How can a binder cover a patch of nonpolar helix surface while also accommodating the charged arginines around it? That is the problem posed by this site on a DUSAM domain-containing protein from Archangiaceae, and the binder facing it is a nanobody. Every structure and binding effect described here is predicted by computation, not measured.

Target: MRALLRRTAPTAAINEAETEEALKSPEGAEALMGMVLSRFRESARRFLNSMYRMTSLRDSGDIEGACQQMCDVLAVEVVPRFRQAAEEQLKGLK

Starting nanobody: QVQLVESGGGLVQPGRSLRLSCAASGYIIGDSLVAWYRQAPGKQRELVASIWILDLTDYADSVKGRFTISRDNGKNTVYLQMNSLKPEDTAVYYCNVPDIAYWGQGTQVTVSS

Modelled complex:
């Protein structure tokens, strides 16, 4: 549990100090896992919805609208994996 | 060459169950984000369920409690178990791996008495 949380919390934009404070107790560790999973779920849902919208716009010929969907992701996304995914999609559109 | 192949659809009566499979080839699913979408005739494609790292799952409200997404990395396959099927679940179901922006061809699910 602890090693997994130390590895995954940064990818959910949770810093080391917050992680170590949470890991001082079993209750803290459970709360941290819940927060990590909640952030991952929100970020994944946001990206999946934006990918669908982007694909629909691209297929209809609206390349600028498609790019805007990924730009909107980058404006709010803190999870590095999804920031990277949005950037790769922008490259493919240009 | 990457392929995603959906299977397991069919015609069933309301209240019955189906299990859909999304088998990947040319790509190892691993902990990748995988999603099931569906598209009913004359409607837009909608997100149904997703699975990601740590077996993190998420569901559309309309299917929560009835559908379960799961992954078997030994078979490089993601499943959608659909219980208590309703006529409103009638659609073509697609799996997608957003990291590679690849869509399968879909599998038809028809729920009708």
């Amino acid at each position: 549990m602890r090693a997994l949380l130390r590895r995954t919390a940064p990818t959910a934009a949770i810093n080391e100090a917050e992680t170590e404070e949470a890991l001082k107790s079993p209750e803290g560790a459970e709360a941290l896992m819940g927060m990590v999973l909640s952030r991952f779920r929100e970020s994944a849902r946001r990206f999946l919805n934006s990918m669908y919208r982007m694909t629909s716009l691209r297929d209809s010929g609206d390349i600028e609208g498609a790019c805007q969907q990924m730009c909107d992701v980058l404006a709010v996304e803190v999870v590095p994996r999804f920031r990277q995914a949005a950037e790769e999609q922008l490259k493919g559109l240009k | 060459q990457v392929q995603l192949v959906e299977s397991g659809g069919g015609l069933v009566q309301p209240g019955r169950s189906l299990r859909l499979s999304c088998a990947a080839s040319g790509y190892i699913i691993g902990d990748s984000l995988v999603a099931w979408y569906r598209q009913a005739p004359g409607k837009q494609r909608e997100l149904v369920a997703s699975i990601w790292i740590l077996d993190l799952t998420d569901y559309a409200d309309s299917v929560k409690g009835r559908f379960t997404i799961s992954r078997d990395n030994g078979k490089n396959t993601v499943y959608l178990q659909m219980n208590s099927l309703k006529p409103e679940d009638t659609a073509v179901y697609y799996c997608n791996v957003p990291d590679i922006a690849y869509w399968g061809q879909g599998t038809q699910v028809t729920v009708s008495s």

Numbering is sequential along each chain, not by an antibody scheme. "Position" always refers to the binder, while names such as F40 belong to the target. Each mutant is made from, and compared with, the parent: the best design so far.

## Mutant 1

Position 33 touches A44, L48 and F82; 56 touches L37, F40 and R41; 57 grazes R41; and 98 meets F47. After changing L to S at position 33, L to P at 56, T to Y at 57 and P to E at 98, how well does the nanobody bind?

Prediction: Probably far less well, and it cannot be placed reliably. Replacing nonpolar contacts with polar groups may contribute.

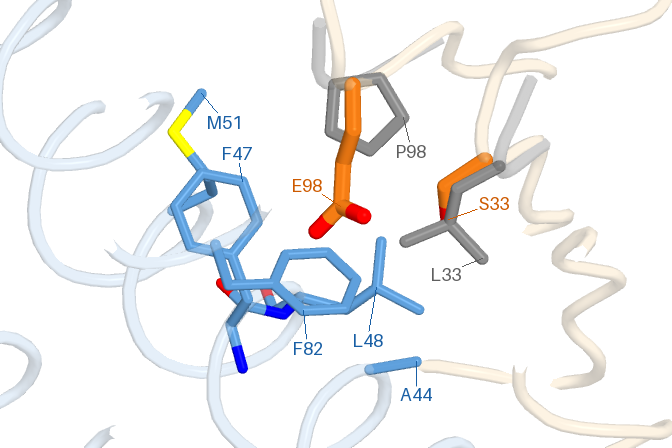
P to E at 98 and L to S at 33, overlaid on the parent's pose near F47, L48 and F82, with old side chains gray, new ones orange and target residues blue. In every panel, a dashed line is a polar contact in that particular model; the discussion ignores those that don't recur across predictions.

## Mutant 2

Position 52 rests against F40, R81 and F82, and 99 forms a salt bridge with R81. How do W to S at position 52 and D to E at 99 affect affinity?

Prediction: Computed affinity increases greatly, making this the parent. Serine has no lasting contact, but glutamate keeps the bridge and lies against F47, R81 and F82, plausibly through its extra reach. Positions 31 and 32 also gain polar contacts with R81. Neither change is tested alone.

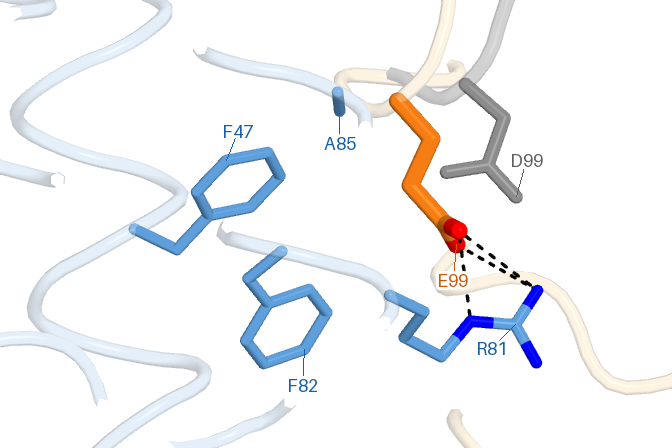
D to E at 99, beside F47, R81, F82 and A85.

## Mutant 3

Position 31 pairs with R81, 53 touches F40, 54 touches L4 and L37, and 101 skims the surface around M51. Do D to Q at position 31, I to V at 53, L to V at 54 and A to F at 101 raise, lower or preserve binding?

Prediction: They sharply lower modelled binding, leaving the pose uncertain. The lost charge or added bulk could be responsible.

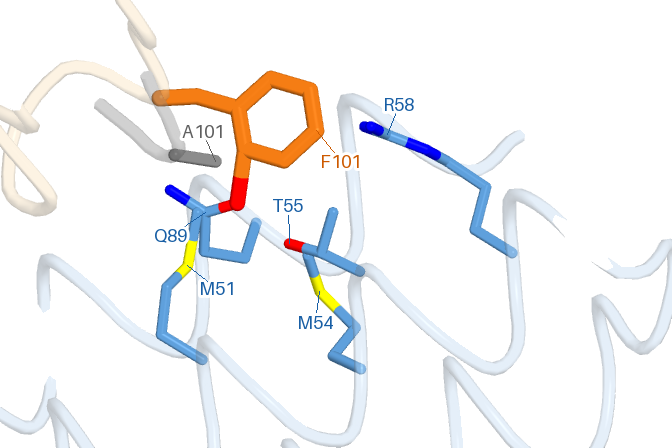
A to F at 101, near M51, T55 and Q89.

## Mutant 4

Position 98 contacts F47, L48 and M51, while 99 bridges to R81 and touches F47 and F82. Does the mutant with P to V at position 98 and E to L at 99 lose affinity?

Prediction: Yes, a large loss is expected, with no dependable pose. Leucine cannot form the salt bridge, a likely cost.

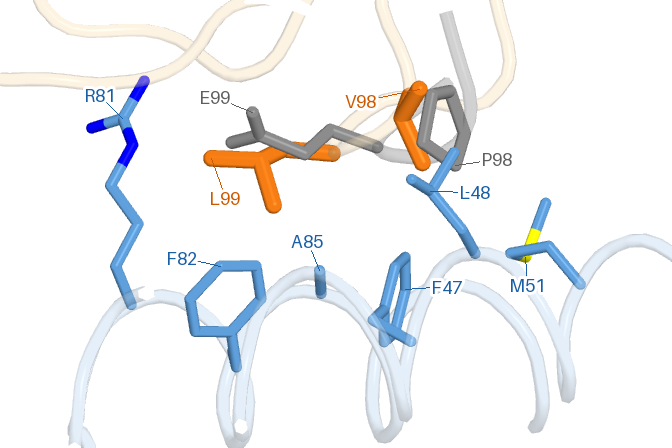
E to L at 99 and P to V at 98, near F47, M51 and R81.

## Mutant 5

Position 52 has no regular partner, and 100 only brushes Q89. Would S to F at position 52 and I to E at 100 compromise the binder's hold?

Prediction: Unlikely; the modelled hold tightens, and this becomes the parent. Phenylalanine settles against F40, A44, R81 and F82, while 100 stays peripheral. The ring filling a largely nonpolar space seems the likelier cause, though it is not isolated.

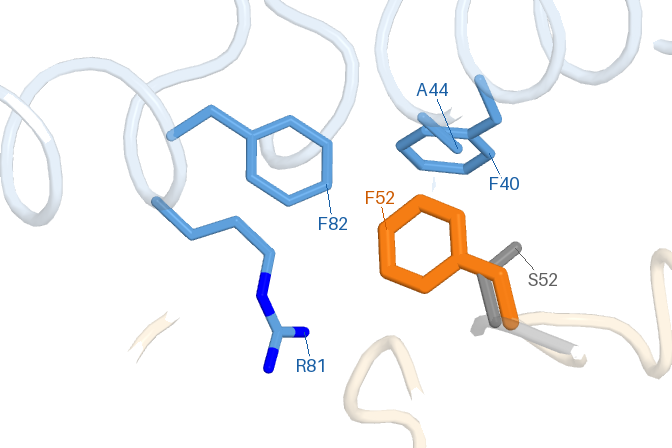
S to F at 52, among F40, A44, R81 and F82.

## Mutant 6

Position 33 sits against A44, L48 and F82, and 53 against F40. After L to V at position 33 and I to F at 53, how well does the nanobody bind?

Prediction: Probably much less well. Valine trades L48 for F40, and the new ring spreads over T8, V36, L37 and F40. Position 52 loses R81 and F82, suggesting that these gains disturb the central packing.

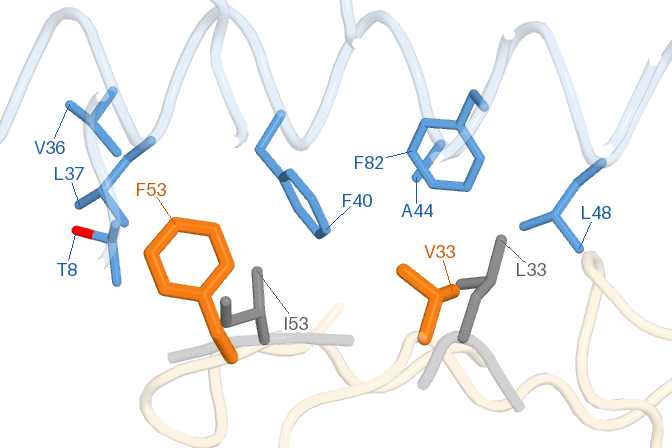
L to V at 33 and I to F at 53, near L37, F40 and L48.

## Mutant 7

Position 32 hydrogen-bonds to R81, 52 nestles by F40 and F82, 58 pairs with R45, and 98 touches F47, L48 and M51. What happens to affinity with S to F at position 32, F to W at 52, D to Y at 58 and P to I at 98?

Prediction: Computed affinity falls steeply, and no clear pose emerges. Adding bulk while removing polar contacts probably spoils the fit.

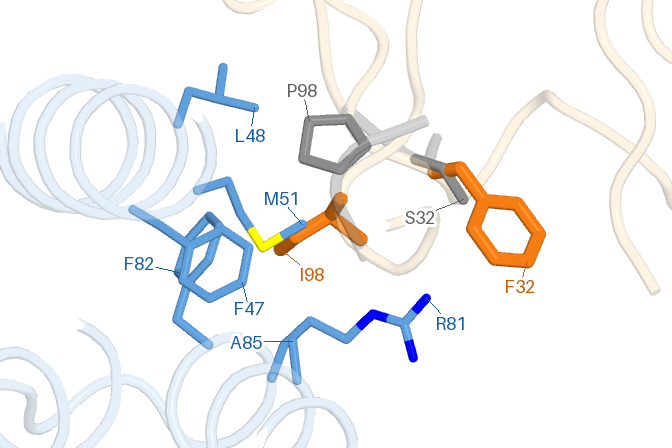
P to I at 98 and S to F at 32, near F47, M51 and R81.

## Mutant 8

Position 31 grazes R81, and 33 contacts A44, L48 and F82. Do D to R at position 31 and L to F at 33 raise, lower or preserve binding?

Prediction: They greatly lower predicted binding, and the pose shifts. Arginine finds no stable partner, phenylalanine swaps L48 for F40, and positions 52 and 53 lose packing. Repulsion from R81 and crowding are both plausible.

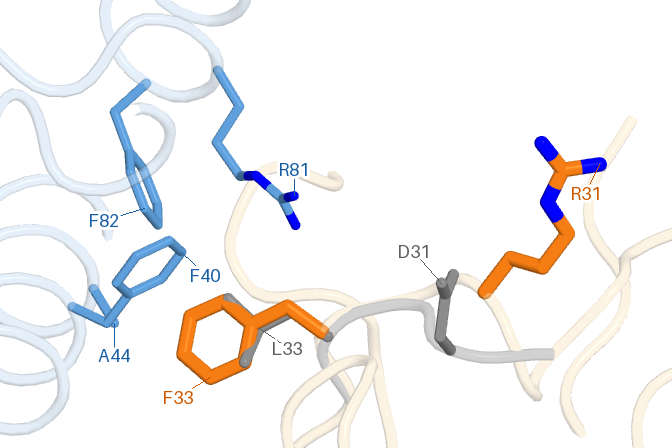
L to F at 33 and D to R at 31, near F40, R81 and F82, with the parent overlaid on the new pose.

## Mutant 9

Position 33 touches A44, L48 and F82; 54 touches L4 and L37; and 98 touches F47, L48 and M51. Is affinity lost with L to F at position 33, L to W at 54 and P to L at 98?

Prediction: Yes, the computed loss is large. Tryptophan meets T8, and leucine meets F47, F82 and A85. The ring at 33 takes F40, R81 and F82, just the partners that 52 loses, so the two rings may compete for space.

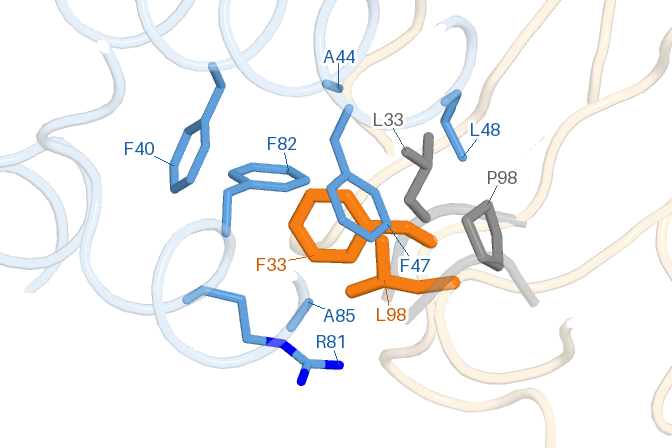
P to L at 98 and L to F at 33, near F40, F47 and F82.

## Mutant 10

Position 35 skims L48, and 52 lies against F40, A44, R81 and F82. Would A to W at position 35 and F to Q at 52 compromise the hold?

Prediction: Yes, severe weakening is expected, with no trustworthy placement. Tryptophan may be too large to fit beside L48.

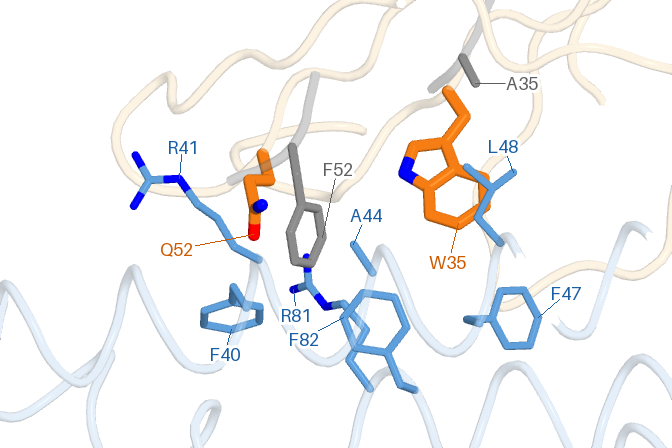
F to Q at 52 and A to W at 35, near F40, L48 and F82.

## Mutant 11

Position 50 brushes L48, and 58 forms a salt bridge with R45. After S to P at position 50 and D to V at 58, how well does the nanobody bind?

Prediction: Probably far more weakly, and its pose is unresolved. Valine cannot pair with R45, and proline may distort the binder's strand.

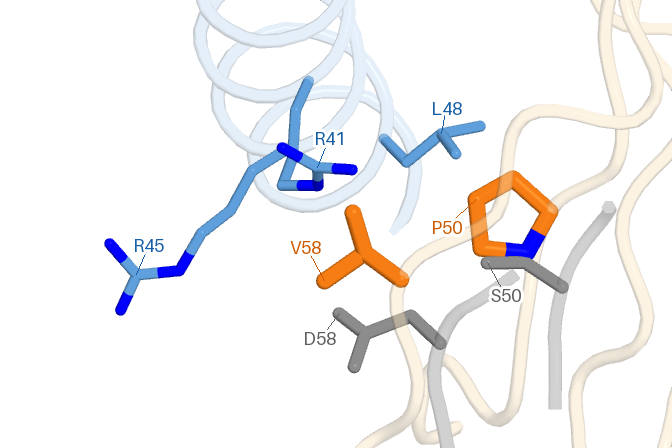
D to V at 58 and S to P at 50, near R41, R45 and L48.

## Mutant 12

Position 50 grazes L48, 56 contacts F40 and R41, and 99 bridges to R81 while touching F82 and A85. How do S to M at position 50, L to M at 56 and E to Q at 99 affect affinity?

Prediction: Modelled affinity decreases. Position 50 now reaches A44, R45 and L48, but 56 loses F40 and 99 merely brushes Q89. Glutamine is about glutamate's size, suggesting that charge anchors this side chain.

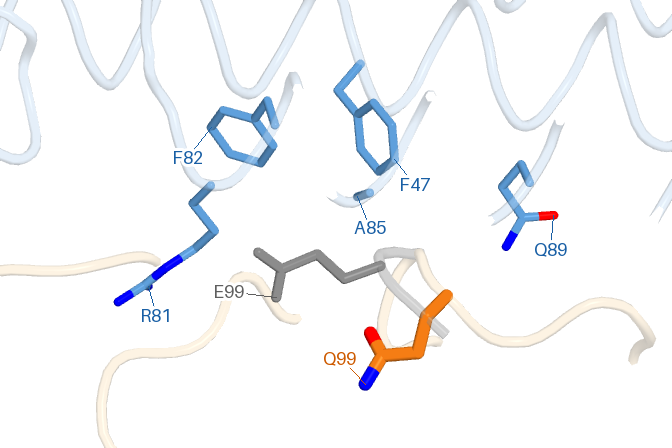
E to Q at 99, near R81, F82 and Q89.

## Mutant 13

Position 53 meets F40, 56 meets F40 and R41, and 98 meets F47, L48 and M51. Do I to V at position 53, L to V at 56 and P to G at 98 raise, lower or preserve binding?

Prediction: They raise computed binding and are carried forward. Position 53 keeps F40, 56 contacts L37 and R41, and 58 gains packing against R41, while glycine makes little contact. Smaller residues may ease the fit, but the contacts offer no clear explanation.

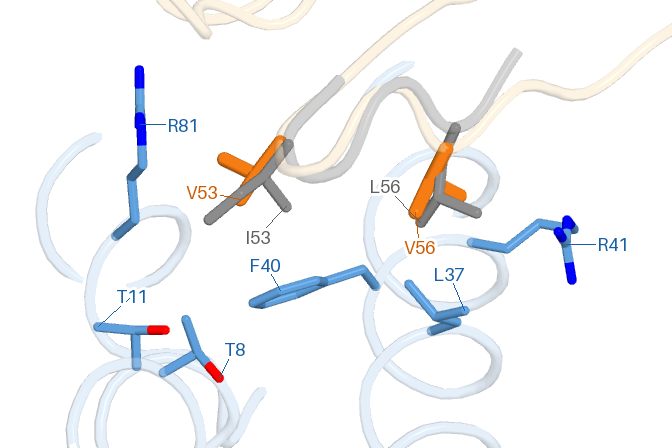
L to V at 56 and I to V at 53, near L37, F40 and R41.

## Mutant 14

Position 31 pairs with R81, 35 rests on L48, and both 98 and 101 skim the area around M51. Does the mutant with D to G at position 31, A to L at 35, G to S at 98 and A to L at 101 lose affinity?

Prediction: Yes, predicted affinity drops heavily, with no reliable pose. The missing salt bridge and larger side chains could both contribute.

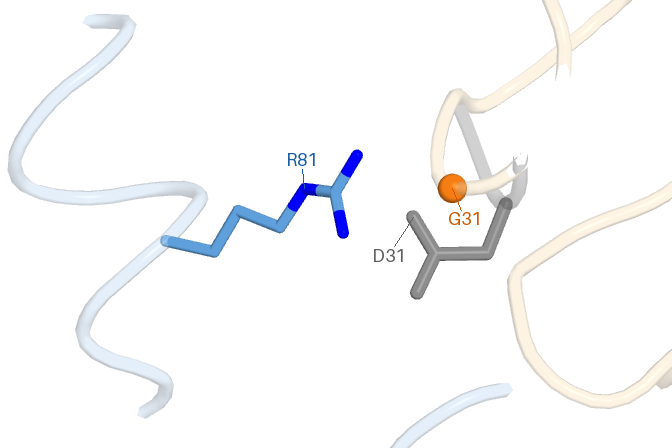
D to G at 31 beside R81, with the mutant overlaid on the parent's pose.

## Mutant 15

Positions 28 and 30 lack consistent contacts, 32 grazes R81, and 101 grazes M51 and T55. Would I to T at position 28, G to S at 30, S to A at 32 and A to G at 101 compromise the hold?

Prediction: Unlikely; the hold is expected to tighten, and this becomes the parent. The changed residues still contact little, but backbone hydrogen bonds now link position 31 with R81 and 99 with Q89. The benefit may come indirectly, through loop shape.

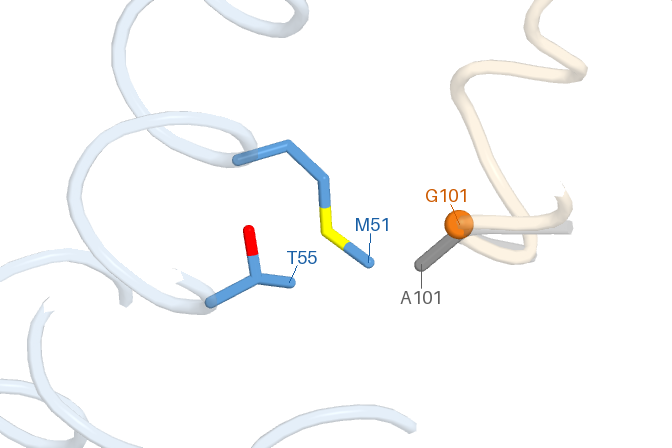
A to G at 101, beside M51 and T55.

## Mutant 16

Position 50 lightly touches L48, and 52 lies among F40, R81 and F82. After S to N at position 50 and F to D at 52, how well does the nanobody bind?

Prediction: Probably less well. Asparagine rests on L48 and aspartate bridges to R81, but position 31 loses its bonds to that arginine. The mutant apparently gives up aromatic packing just to exchange one salt bridge for another.

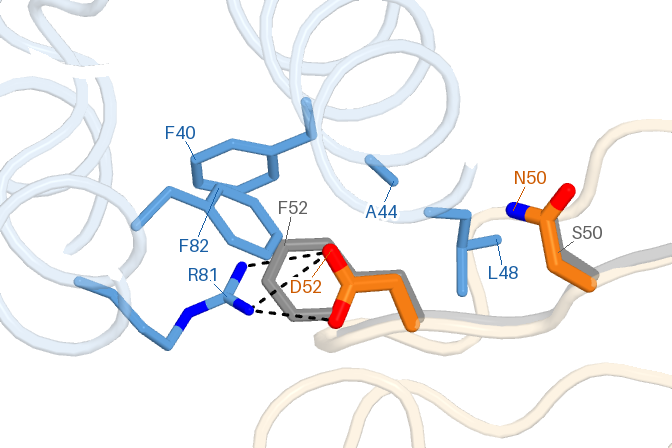
F to D at 52 and S to N at 50, near F40, L48 and R81.

## Mutant 17

Position 50 skims L48, and 98 skims F47, L48 and M51. Do S to F at position 50 and G to L at 98 raise, lower or preserve binding?

Prediction: They lower modelled binding substantially. Phenylalanine covers R41, A44, R45 and L48, and leucine meets F47 and L48. Yet position 31 loses its salt bridge and 99 loses F82, so the bulk may wedge other contacts apart.

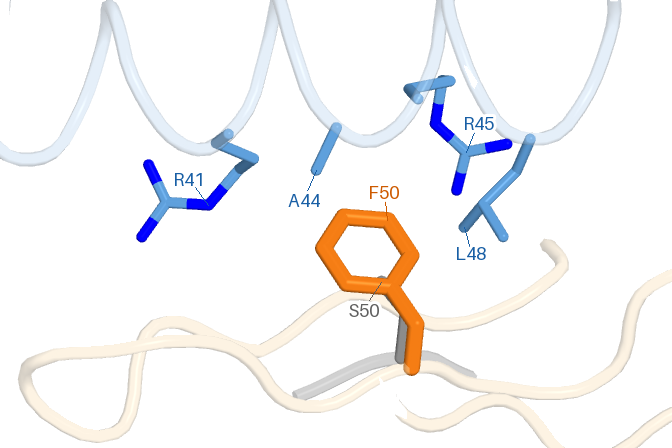
S to F at 50, beside R41, A44, R45 and L48.

## Mutant 18

Position 100 brushes M51 and Q89, and 101 brushes M51. Do E to I at position 100 and G to A at 101 cost affinity?

Prediction: Yes, computed affinity falls. Both residues stay peripheral, but position 99 loses its packing against R81 and its backbone hydrogen bond with Q89. The parent's pair probably helps orient this neighbour.

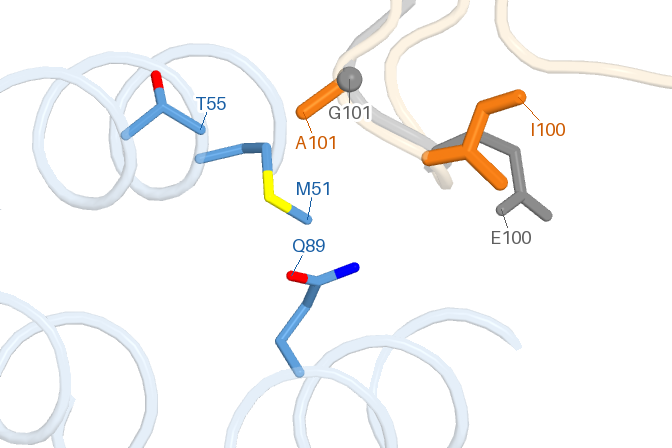
E to I at 100 and G to A at 101, near M51, T55 and Q89.

## Which design comes out best?

Mutant 15 does, with a confidently modelled interface and far better predicted binding than the start. It accumulates the changes of mutants 2, 5, 13 and 15, with phenylalanine superseding serine at position 52.

Final nanobody: QVQLVESGGGLVQPGRSLRLSCAASGYTISDALVAWYRQAPGKQRELVASIFVLDVTDYADSVKGRFTISRDNGKNTVYLQMNSLKPEDTAVYYCNVGEEGYWGQGTQVTVSS

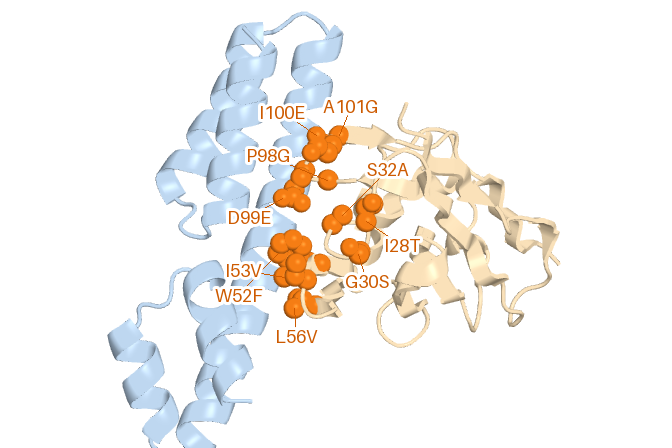
The final complex, with the target pale blue, the binder pale orange and side chains that differ from the start as orange spheres.

## What does this target want from a binder?

The predictions favor a closely fitted nonpolar centre: leucine at position 33 against A44, L48 and F82, and phenylalanine at 52 against F40, R81 and F82. Valine, leucine and valine at 53, 54 and 56 extend it over the L37 and F40 patch. Around this they favor acids, with aspartate at 31 and glutamate at 99 pairing with R81, and aspartate at 58 with R45.

They also favor small residues at 35, 50, 98 and 101, alongside glutamate at 100. They disfavor removing the arginines' acidic partners or adding rings at 33, 35, 50, 53 or 54, even where new contacts appear. Because every mutant combines changes, these preferences for individual positions remain inferences.